# Mutating a minibinder against a Francisella helix-turn-helix protein

The starting design is an 86-residue minibinder that lays its β-strands against a mostly helical patch on a helix-turn-helix domain-containing protein from Francisella.

Target: MTHRHLTLSNRYCIEELLKLGYSTLQISKKIGYSETTIKKELSRNSIKGKYDADTAQKLYESRRSSNNHKLSDR

Starting design: MRTILVIVIIPGRPPAIVNIPYDDARSALSSLVSDDDDDDDDKRDIEIMFLVIDDDDDSLNTMTEKGKITKAQLLEKLDRFLEKYQ

Predicted starting complex, target first:
Amino acid sequence: MTHRHLTLSNRYCIEELLKLGYSTLQISKKIGYSETTIKKELSRNSIKGKYDADTAQKLYESRRSSNNHKLSDR
Amino acid sequence: MRTILVIVIIPGRPPAIVNIPYDDARSALSSLVSDDDDDDDDKRDIEIMFLVIDDDDDSLNTMTEKGKITKAQLLEKLDRFLEKYQ
Repeated sequence: MTHRHLTLSNRYCIEELLKLGYSTLQISKKIGYSETTIKKELSRNSIKGKYDADTAQKLYESRRSSNNHKLSDR
Repeated sequence: MRTILVIVIIPGRPPAIVNIPYDDARSALSSLVSDDDDDDDDKRDIEIMFLVIDDDDDSLNTMTEKGKITKAQLLEKLDRFLEKYQ
């Protein structure tokens, strides 16, 4: 099992391919991630059905920061 | 028409994202990364992604790299990518 996380360049790439009308399967083939990974990214990091790479990255970072803060806060 | 999606990310700067025809790709990238204050020999933390946009091709036609490279090395990497996927 690979533990490869989507990078910021991947998120910009996903955004651009969605604008061009590519499916999640096509995007997965183009950037080398599983379709499941692409679907999870869109499900978790879209707002009101719209995917924006900057917003998606901020949501991802906020989730990780919140987890770290929670551990610090004992 | 075949195009290339070029993504260049330098920490602390807005991302540079262009989708451009092959014939224009090198001059466009050269212009994008060129600046009076920039030194071509300076190594910078850069994340890049090049992707061929071609509806007839299902194969993985990408290059992704993250590391300390110069602007000259960035342009060389684009030249090699374009040559590979002519």

The binder's first two strands and the loop between them bring L5, I7, I9, P15 and I17 onto the target's L8, S9, Y12, C13 and E16. On the third strand, E47 hydrogen-bonds to target T7 and S9, while M49, L51 and I53 extend the contact toward target L17, L20, K30 and I31.

All structures and outcomes here are computed predictions of the interface, not laboratory measurements. Each variant is built on, and compared with, the best design so far, called the incumbent.

## Y22F/D55E/T62M

Binder Y22, in the first helix, has no steady target contact. Loop residue D55 grazes the target's own Y22, and T62, on the fourth strand, grazes target K30.

The modelled interface improves, and this variant becomes the incumbent. F22 and E55 gain no contacts, but M62 packs on target I31. Nearby, binder M49 trades target I31 for N10, D58 reaches target K29, and V52 and L60 lose contacts with target K30. A longer nonpolar side chain meeting I31 is a plausible source of the gain, though the three mutations are not separated.

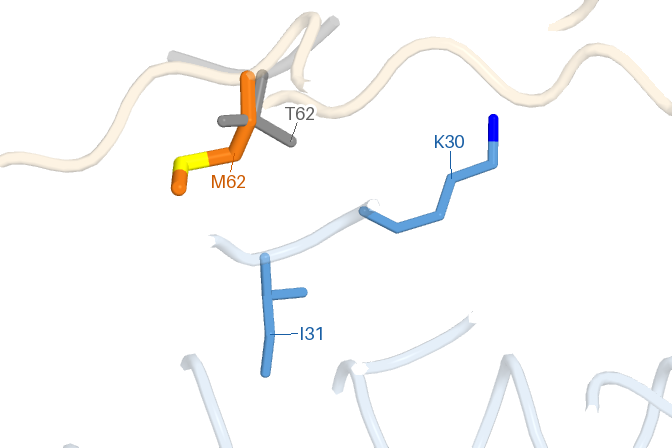
T62M near target K30 and I31, with the old side chain gray, the new one orange and target residues blue. The close-ups each come from a single predicted structure, whose polar contacts are dashed; the text follows the consensus of the predictions, so the two can differ.

## L5R

Binder L5, on the first strand, packs on target C13 and E16. The variant ranks far lower and yields no reliable bound pose. Although arginine could in principle pair with E16, the spot beside C13 probably needs a compact nonpolar group and accommodates a long, charged one poorly.

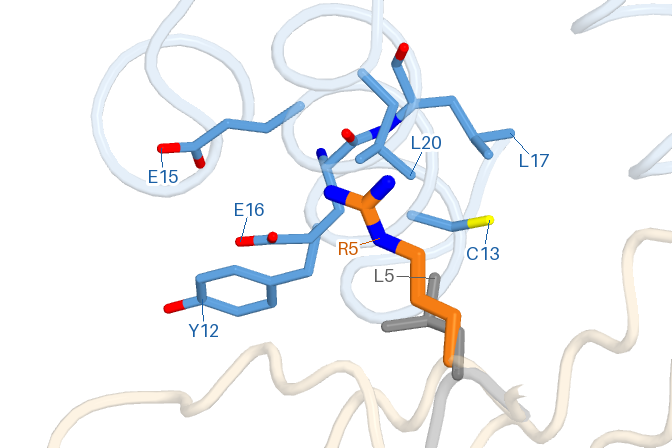
L5R laid onto the earlier design's pose, with target C13, E16 and their neighbors.

## I48Y/L60S

Binder I48, on the third strand, only brushes target S9, while L60, on the fourth, packs on target I31 and G32.

The predicted effect is positive, and both mutations are carried forward. Y48 remains marginal, whereas S60 rests against target K30 and hydrogen-bonds to its backbone. A small hydroxyl may suit this exposed backbone better than leucine does, but a contribution from Y48 cannot be excluded.

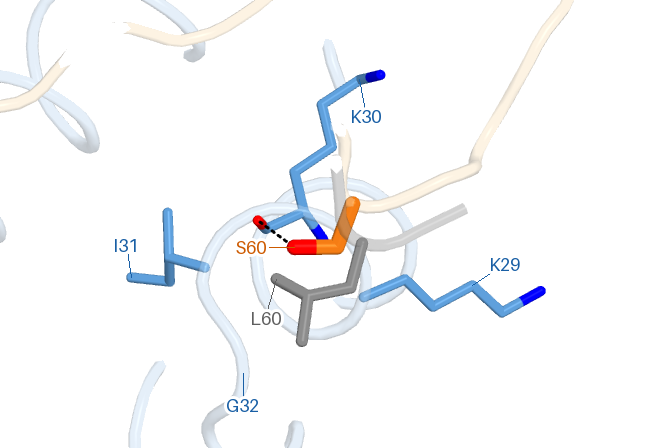
L60S beside target K29, K30, I31 and G32.

## M63Y

Binder M63 lies on the fourth strand and has no steady contact with the target. Tyrosine here is predicted to be deleterious. It makes no steady contact either, so the contacts do not explain the result.

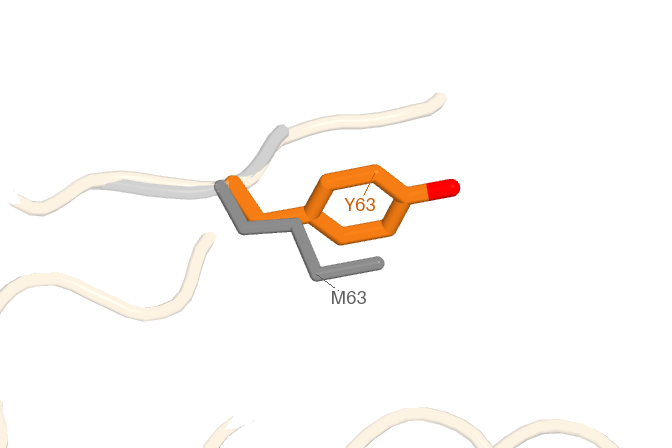
M63Y, with no target residue close enough to be drawn.

## N19S/D36L/M49N

Binder N19, on the second strand, grazes target L20, and loop residue D36 has no steady partner. M49 packs on target S9, N10 and C13.

The modelled interface deteriorates. Neither S19 nor L36 engages the target, and N49 keeps only C13. New contacts from binder L51 to target C13 and from binder T64 to target S9 do not rescue the variant. The shorter, polar asparagine probably fills methionine's space less well.

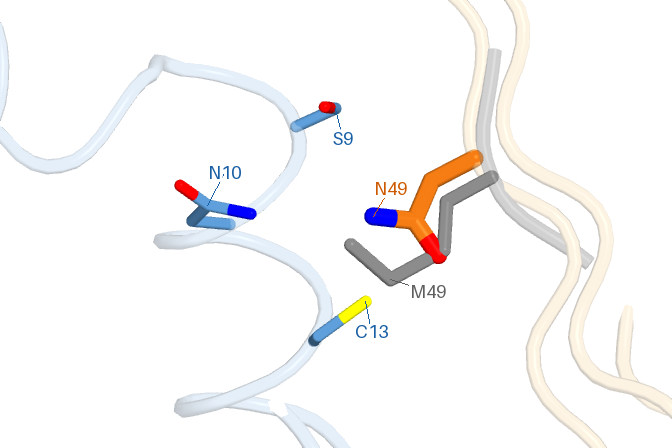
M49N with target S9, N10 and C13.

## I17K/E55A

Binder I17 packs on target Y12 and E16, while E55 lightly touches target Y22. Together, these mutations are predicted to weaken binding.

K17 keeps Y12 and forms salt bridges with target E15 and E16, but it also approaches the like-charged target K19. A55 has no steady contact. Exposed salt bridges often yield little because water already solvates the charges, so they may not repay the lost isoleucine packing.

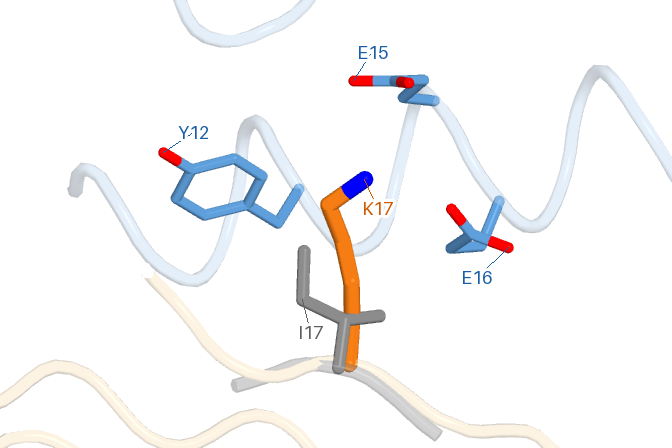
I17K with target Y12, E15 and E16.

## I9F/D54E

Binder I9 packs on target L8, S9 and Y12. D54, on the third strand, grazes target Y22 and K30.

The predicted effect is strongly negative. F9 meets the same residues as isoleucine, and E54 stays peripheral. Elsewhere, however, binder L5 loses target C13, I7 loses target S9, and E47 loses its hydrogen bond to target T7. The bulky ring may keep its neighbors from seating properly.

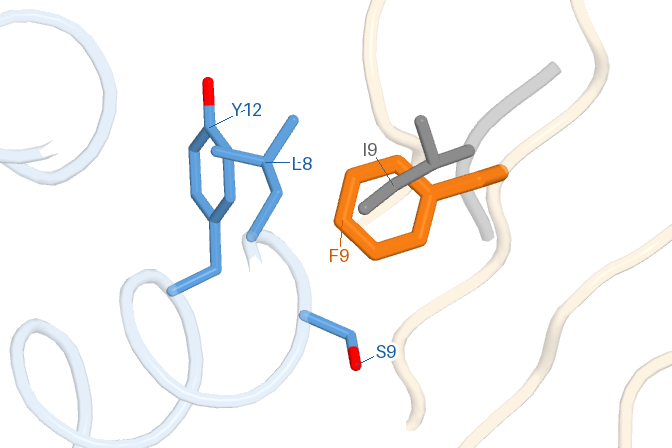
I9F against target L8, S9 and Y12.

## I17M/M62T

Binder I17 lies on target Y12 and E16, and M62, which here reverts to the starting threonine, lies on target I31. The variant ranks far below the incumbent.

M17 retains E16 but not Y12, and T62 exchanges I31 for packing on target K30 and a hydrogen bond to its backbone. Binder I9 also loses target Y12, and M49 loses target N10. Poorer coverage of Y12 and the loss of methionine at I31 could both contribute.

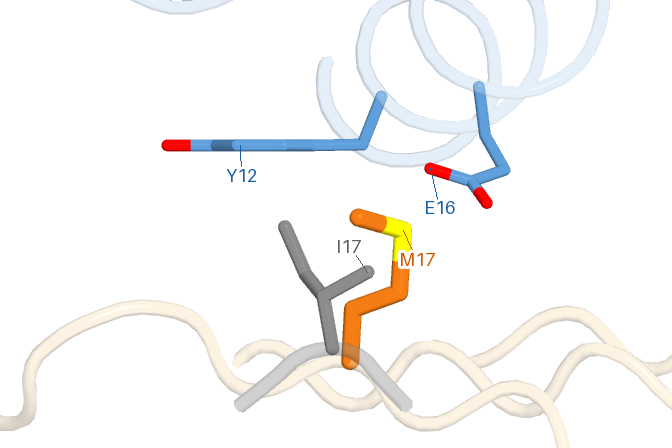
I17M with target Y12 and E16.

## I9D/I17V

These two binder isoleucines share target Y12, with I9 also meeting L8 and S9, and I17 meeting E16. The modelled interface deteriorates sharply.

V17 preserves its contacts, but D9 merely brushes S9, and the pose shifts. Binder P15 gains target L8, while binder L5, I7 and E47 lose target C13, Y12 and T7, respectively. The aspartate is the likelier cause, since a short, charged group is a poor partner for leucine and an aromatic ring.

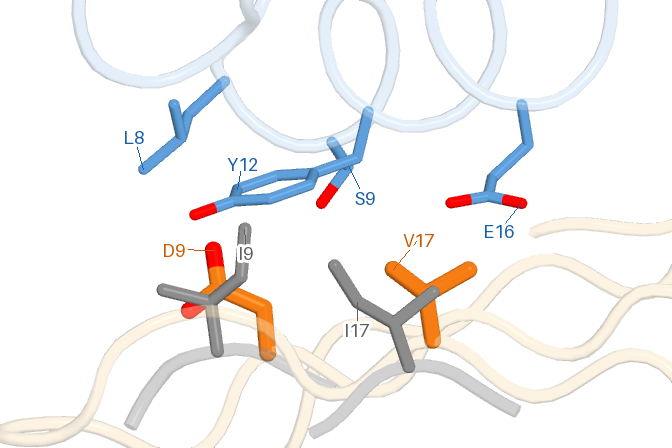
I9D/I17V with target L8, S9, Y12 and E16.

## I9S

This variant changes only binder I9, which packs on target L8, S9 and Y12. The mutation is predicted to be strongly deleterious. Serine loses L8 and scarcely reaches S9 and Y12. With no accompanying mutation, the loss belongs to position 9, and it suggests that isoleucine's nonpolar bulk matters even when no charge is introduced.

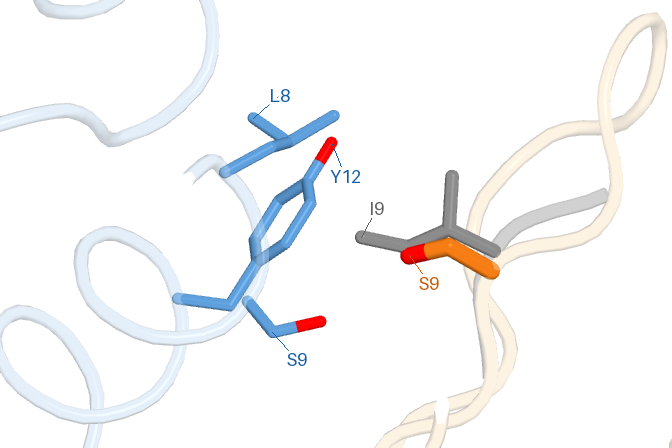
I9S near target L8, S9 and Y12.

## I17R/N19D/E47R

Binder I17 packs on target Y12 and E16, and N19 grazes target L20. E47 hydrogen-bonds to target T7 and S9 and to the backbone of L8 and S9.

The combination is predicted to weaken binding greatly. R17 keeps the packing and forms salt bridges with target E15 and E16, though it sits near target K19. D19 stays marginal, and R47 makes none of glutamate's hydrogen bonds. Binder I7 and I9 also lose target S9, and M49 loses target N10. Losing E47 is a likely cause: backbone NH groups at the start of a helix favor an acceptor such as a carboxylate, which arginine lacks.

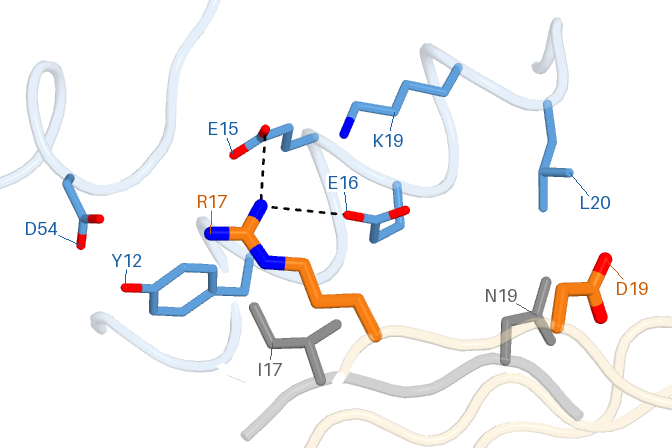
I17R and N19D with target residues including Y12, E15, E16, K19 and L20.

## L5I/I9W

On the binder's first strand, L5 contacts target C13 and E16, and I9 contacts target L8, S9 and Y12. This pair ranks far lower, with no dependable pose to inspect. Tryptophan may be too large for position 9, as phenylalanine seemed to be, but the altered branching at position 5 could also be responsible.

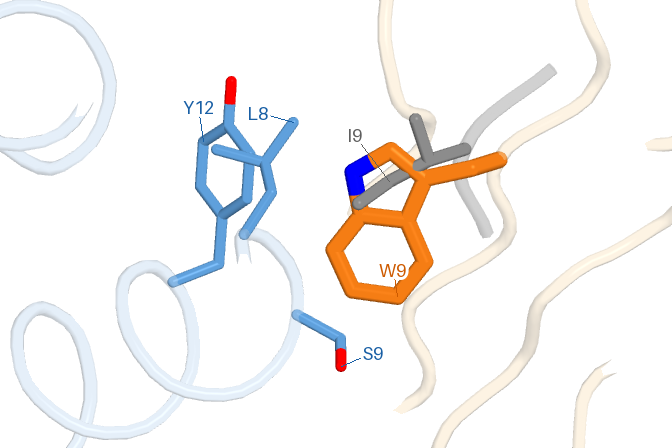
I9W with target L8, S9 and Y12.

## N19E/M49F

Binder N19 just reaches target L20, and M49 packs on target S9, N10 and C13. The predicted effect is negative.

E19 now packs on L20, and F49 keeps S9 and C13 while trading N10 for target I31. These contacts offer no clear explanation, although a rigid ring may adapt to this surface less readily than methionine.

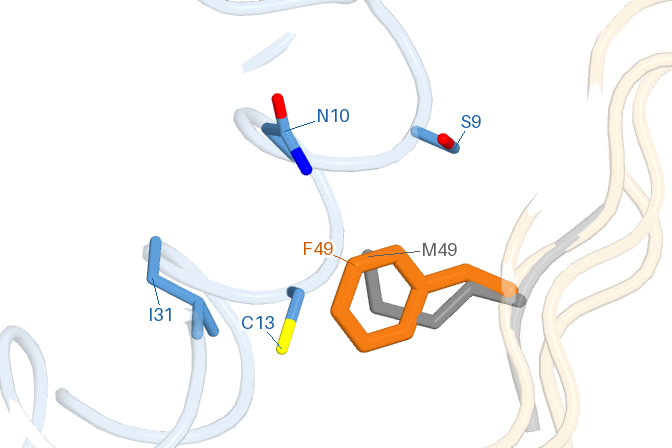
M49F among target S9, N10, C13 and I31.

## E47D/D58H

Binder E47 hydrogen-bonds across target T7, L8 and S9, while loop residue D58 skims target Q26, K29 and K30. The variant ranks lower than the incumbent.

D47 holds on to S9 but loses T7 and the L8 backbone, and H58 remains peripheral. Aspartate keeps the charge yet seems too short to span the site. Removing an acid near the target's lysines may add to the cost.

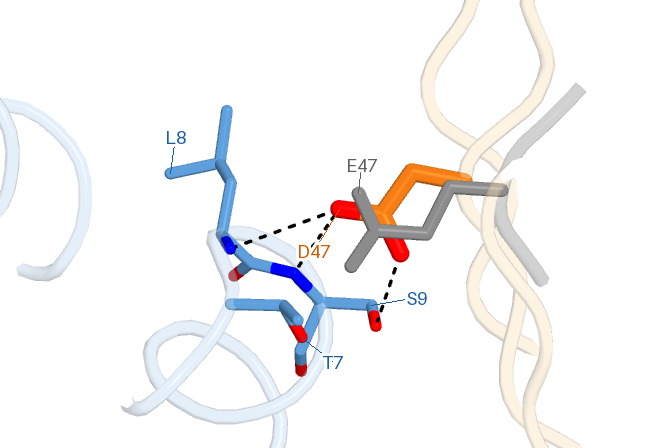
E47D with target T7, L8 and S9.

## I53W

In the incumbent, binder I53 on the third strand makes only glancing contact with target L17, L20 and Y22. Tryptophan is predicted to strengthen binding, and this variant becomes the incumbent.

W53 packs on all three and on target K30, and it hydrogen-bonds to target Y22. Binder M49 moves from target N10 back to I31, while D57 and S60 lose their hydrogen bonds to the target's K30 backbone. The indole apparently fills a largely nonpolar space that isoleucine left open, enough to outweigh those losses.

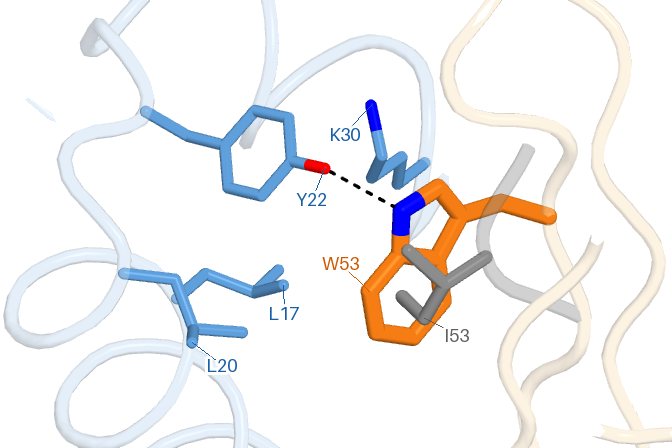
I53W with target L17, L20, Y22 and K30, the old binder laid onto the new pose.

## P15W/M49F

Binder P15, in the loop between the first two strands, packs on target Y12. M49 now packs on target S9, C13 and I31.

The predicted effect is strongly negative, and no credible pose emerges. M49F already appeared in a lower-ranking variant, and replacing proline with tryptophan could crowd the interface or loosen the loop. Their shares of the loss are unknown.

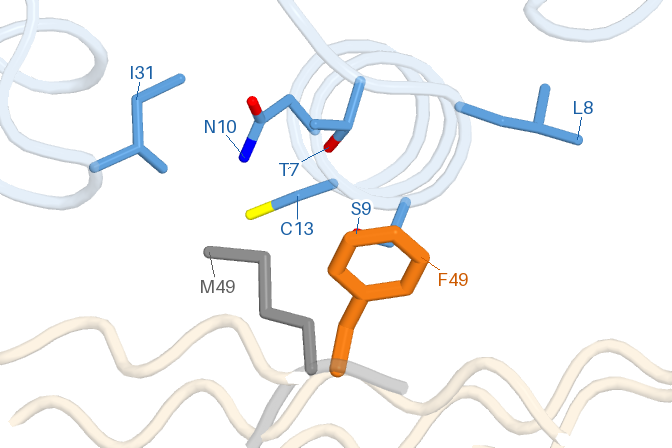
M49F laid onto the earlier design's pose, with target residues including S9, C13 and I31.

## L5I/Y48E

Binder L5 packs on target C13 and E16, whereas Y48 only grazes target S9. The variant ranks far lower and has no well-defined pose. Both variants containing L5I behave this way, which suggests that leucine's exact shape matters, though neither tests that mutation alone.

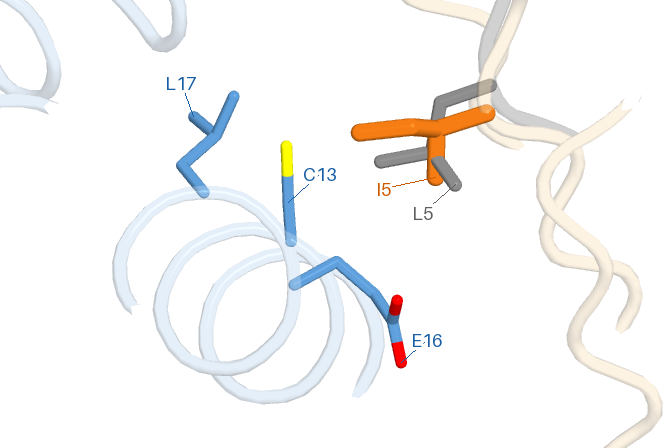
L5I with target C13, E16 and L17.

## P15F

Here binder P15, which rests on target Y12, is changed alone. The mutation is predicted to weaken binding substantially.

F15 keeps Y12 and adds target L8, and binder S60 regains its hydrogen bond to the target's K30 backbone, so the contacts do not account for the loss. Proline's restraint on the loop may matter more than added surface, which would also fit the P15W variant.

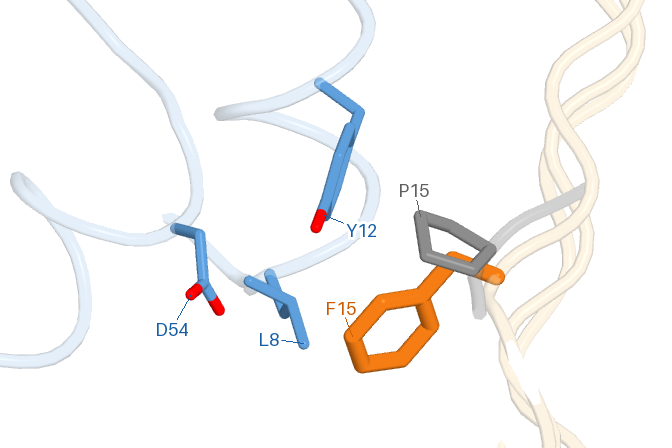
P15F with target L8 and Y12.

## The final design

The best design overall is the I53W variant, which carries Y22F/I48Y/I53W/D55E/L60S/T62M relative to the start. It ranks far higher than the starting design, and its interface is predicted with confidence.

Final design: MRTILVIVIIPGRPPAIVNIPFDDARSALSSLVSDDDDDDDDKRDIEYMFLVWDEDDDSSNMMTEKGKITKAQLLEKLDRFLEKYQ

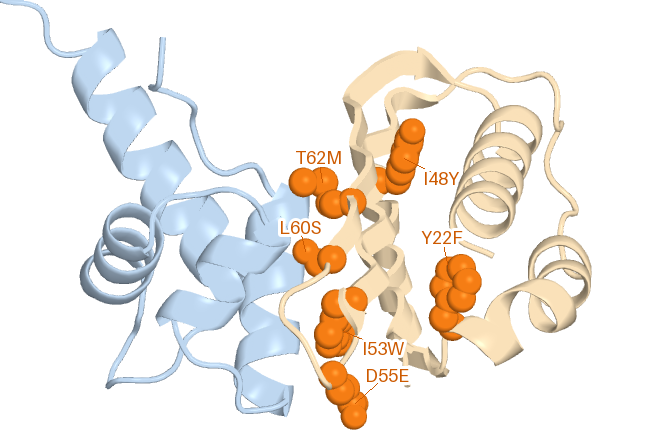
The final complex, with the target pale blue, the binder pale orange and side chains that differ from the start as orange spheres.

## What this target wants from a binder

The predictions favor close-fitting aliphatic side chains over target L8, S9, Y12, C13 and E16: binder L5, I7, I9, I17 and M49, with proline in the loop at 15. Single mutations support positions 5, 9 and 15. Positions 17 and 49 were changed only in combinations, and I7 was never varied. At binder position 47, glutamate appears to have the charge and reach to bond across target T7, L8 and S9.

Beside binder L51, the patch formed by target L17, L20, Y22 and K30 favors tryptophan at 53, the only gain traced to a single mutation. Binder M62 on target I31, S60 on target K30 and D58 in a salt bridge with target K29 complete the modelled interface, with less certain individual contributions.

The predictions argue against arginine at binder position 5, small polar residues at 9 and 49, and aromatic rings at 9, 15 and 49. They also discourage shortening or reversing the acid at 47, or replacing I17 with a basic residue to pair with the target's glutamates.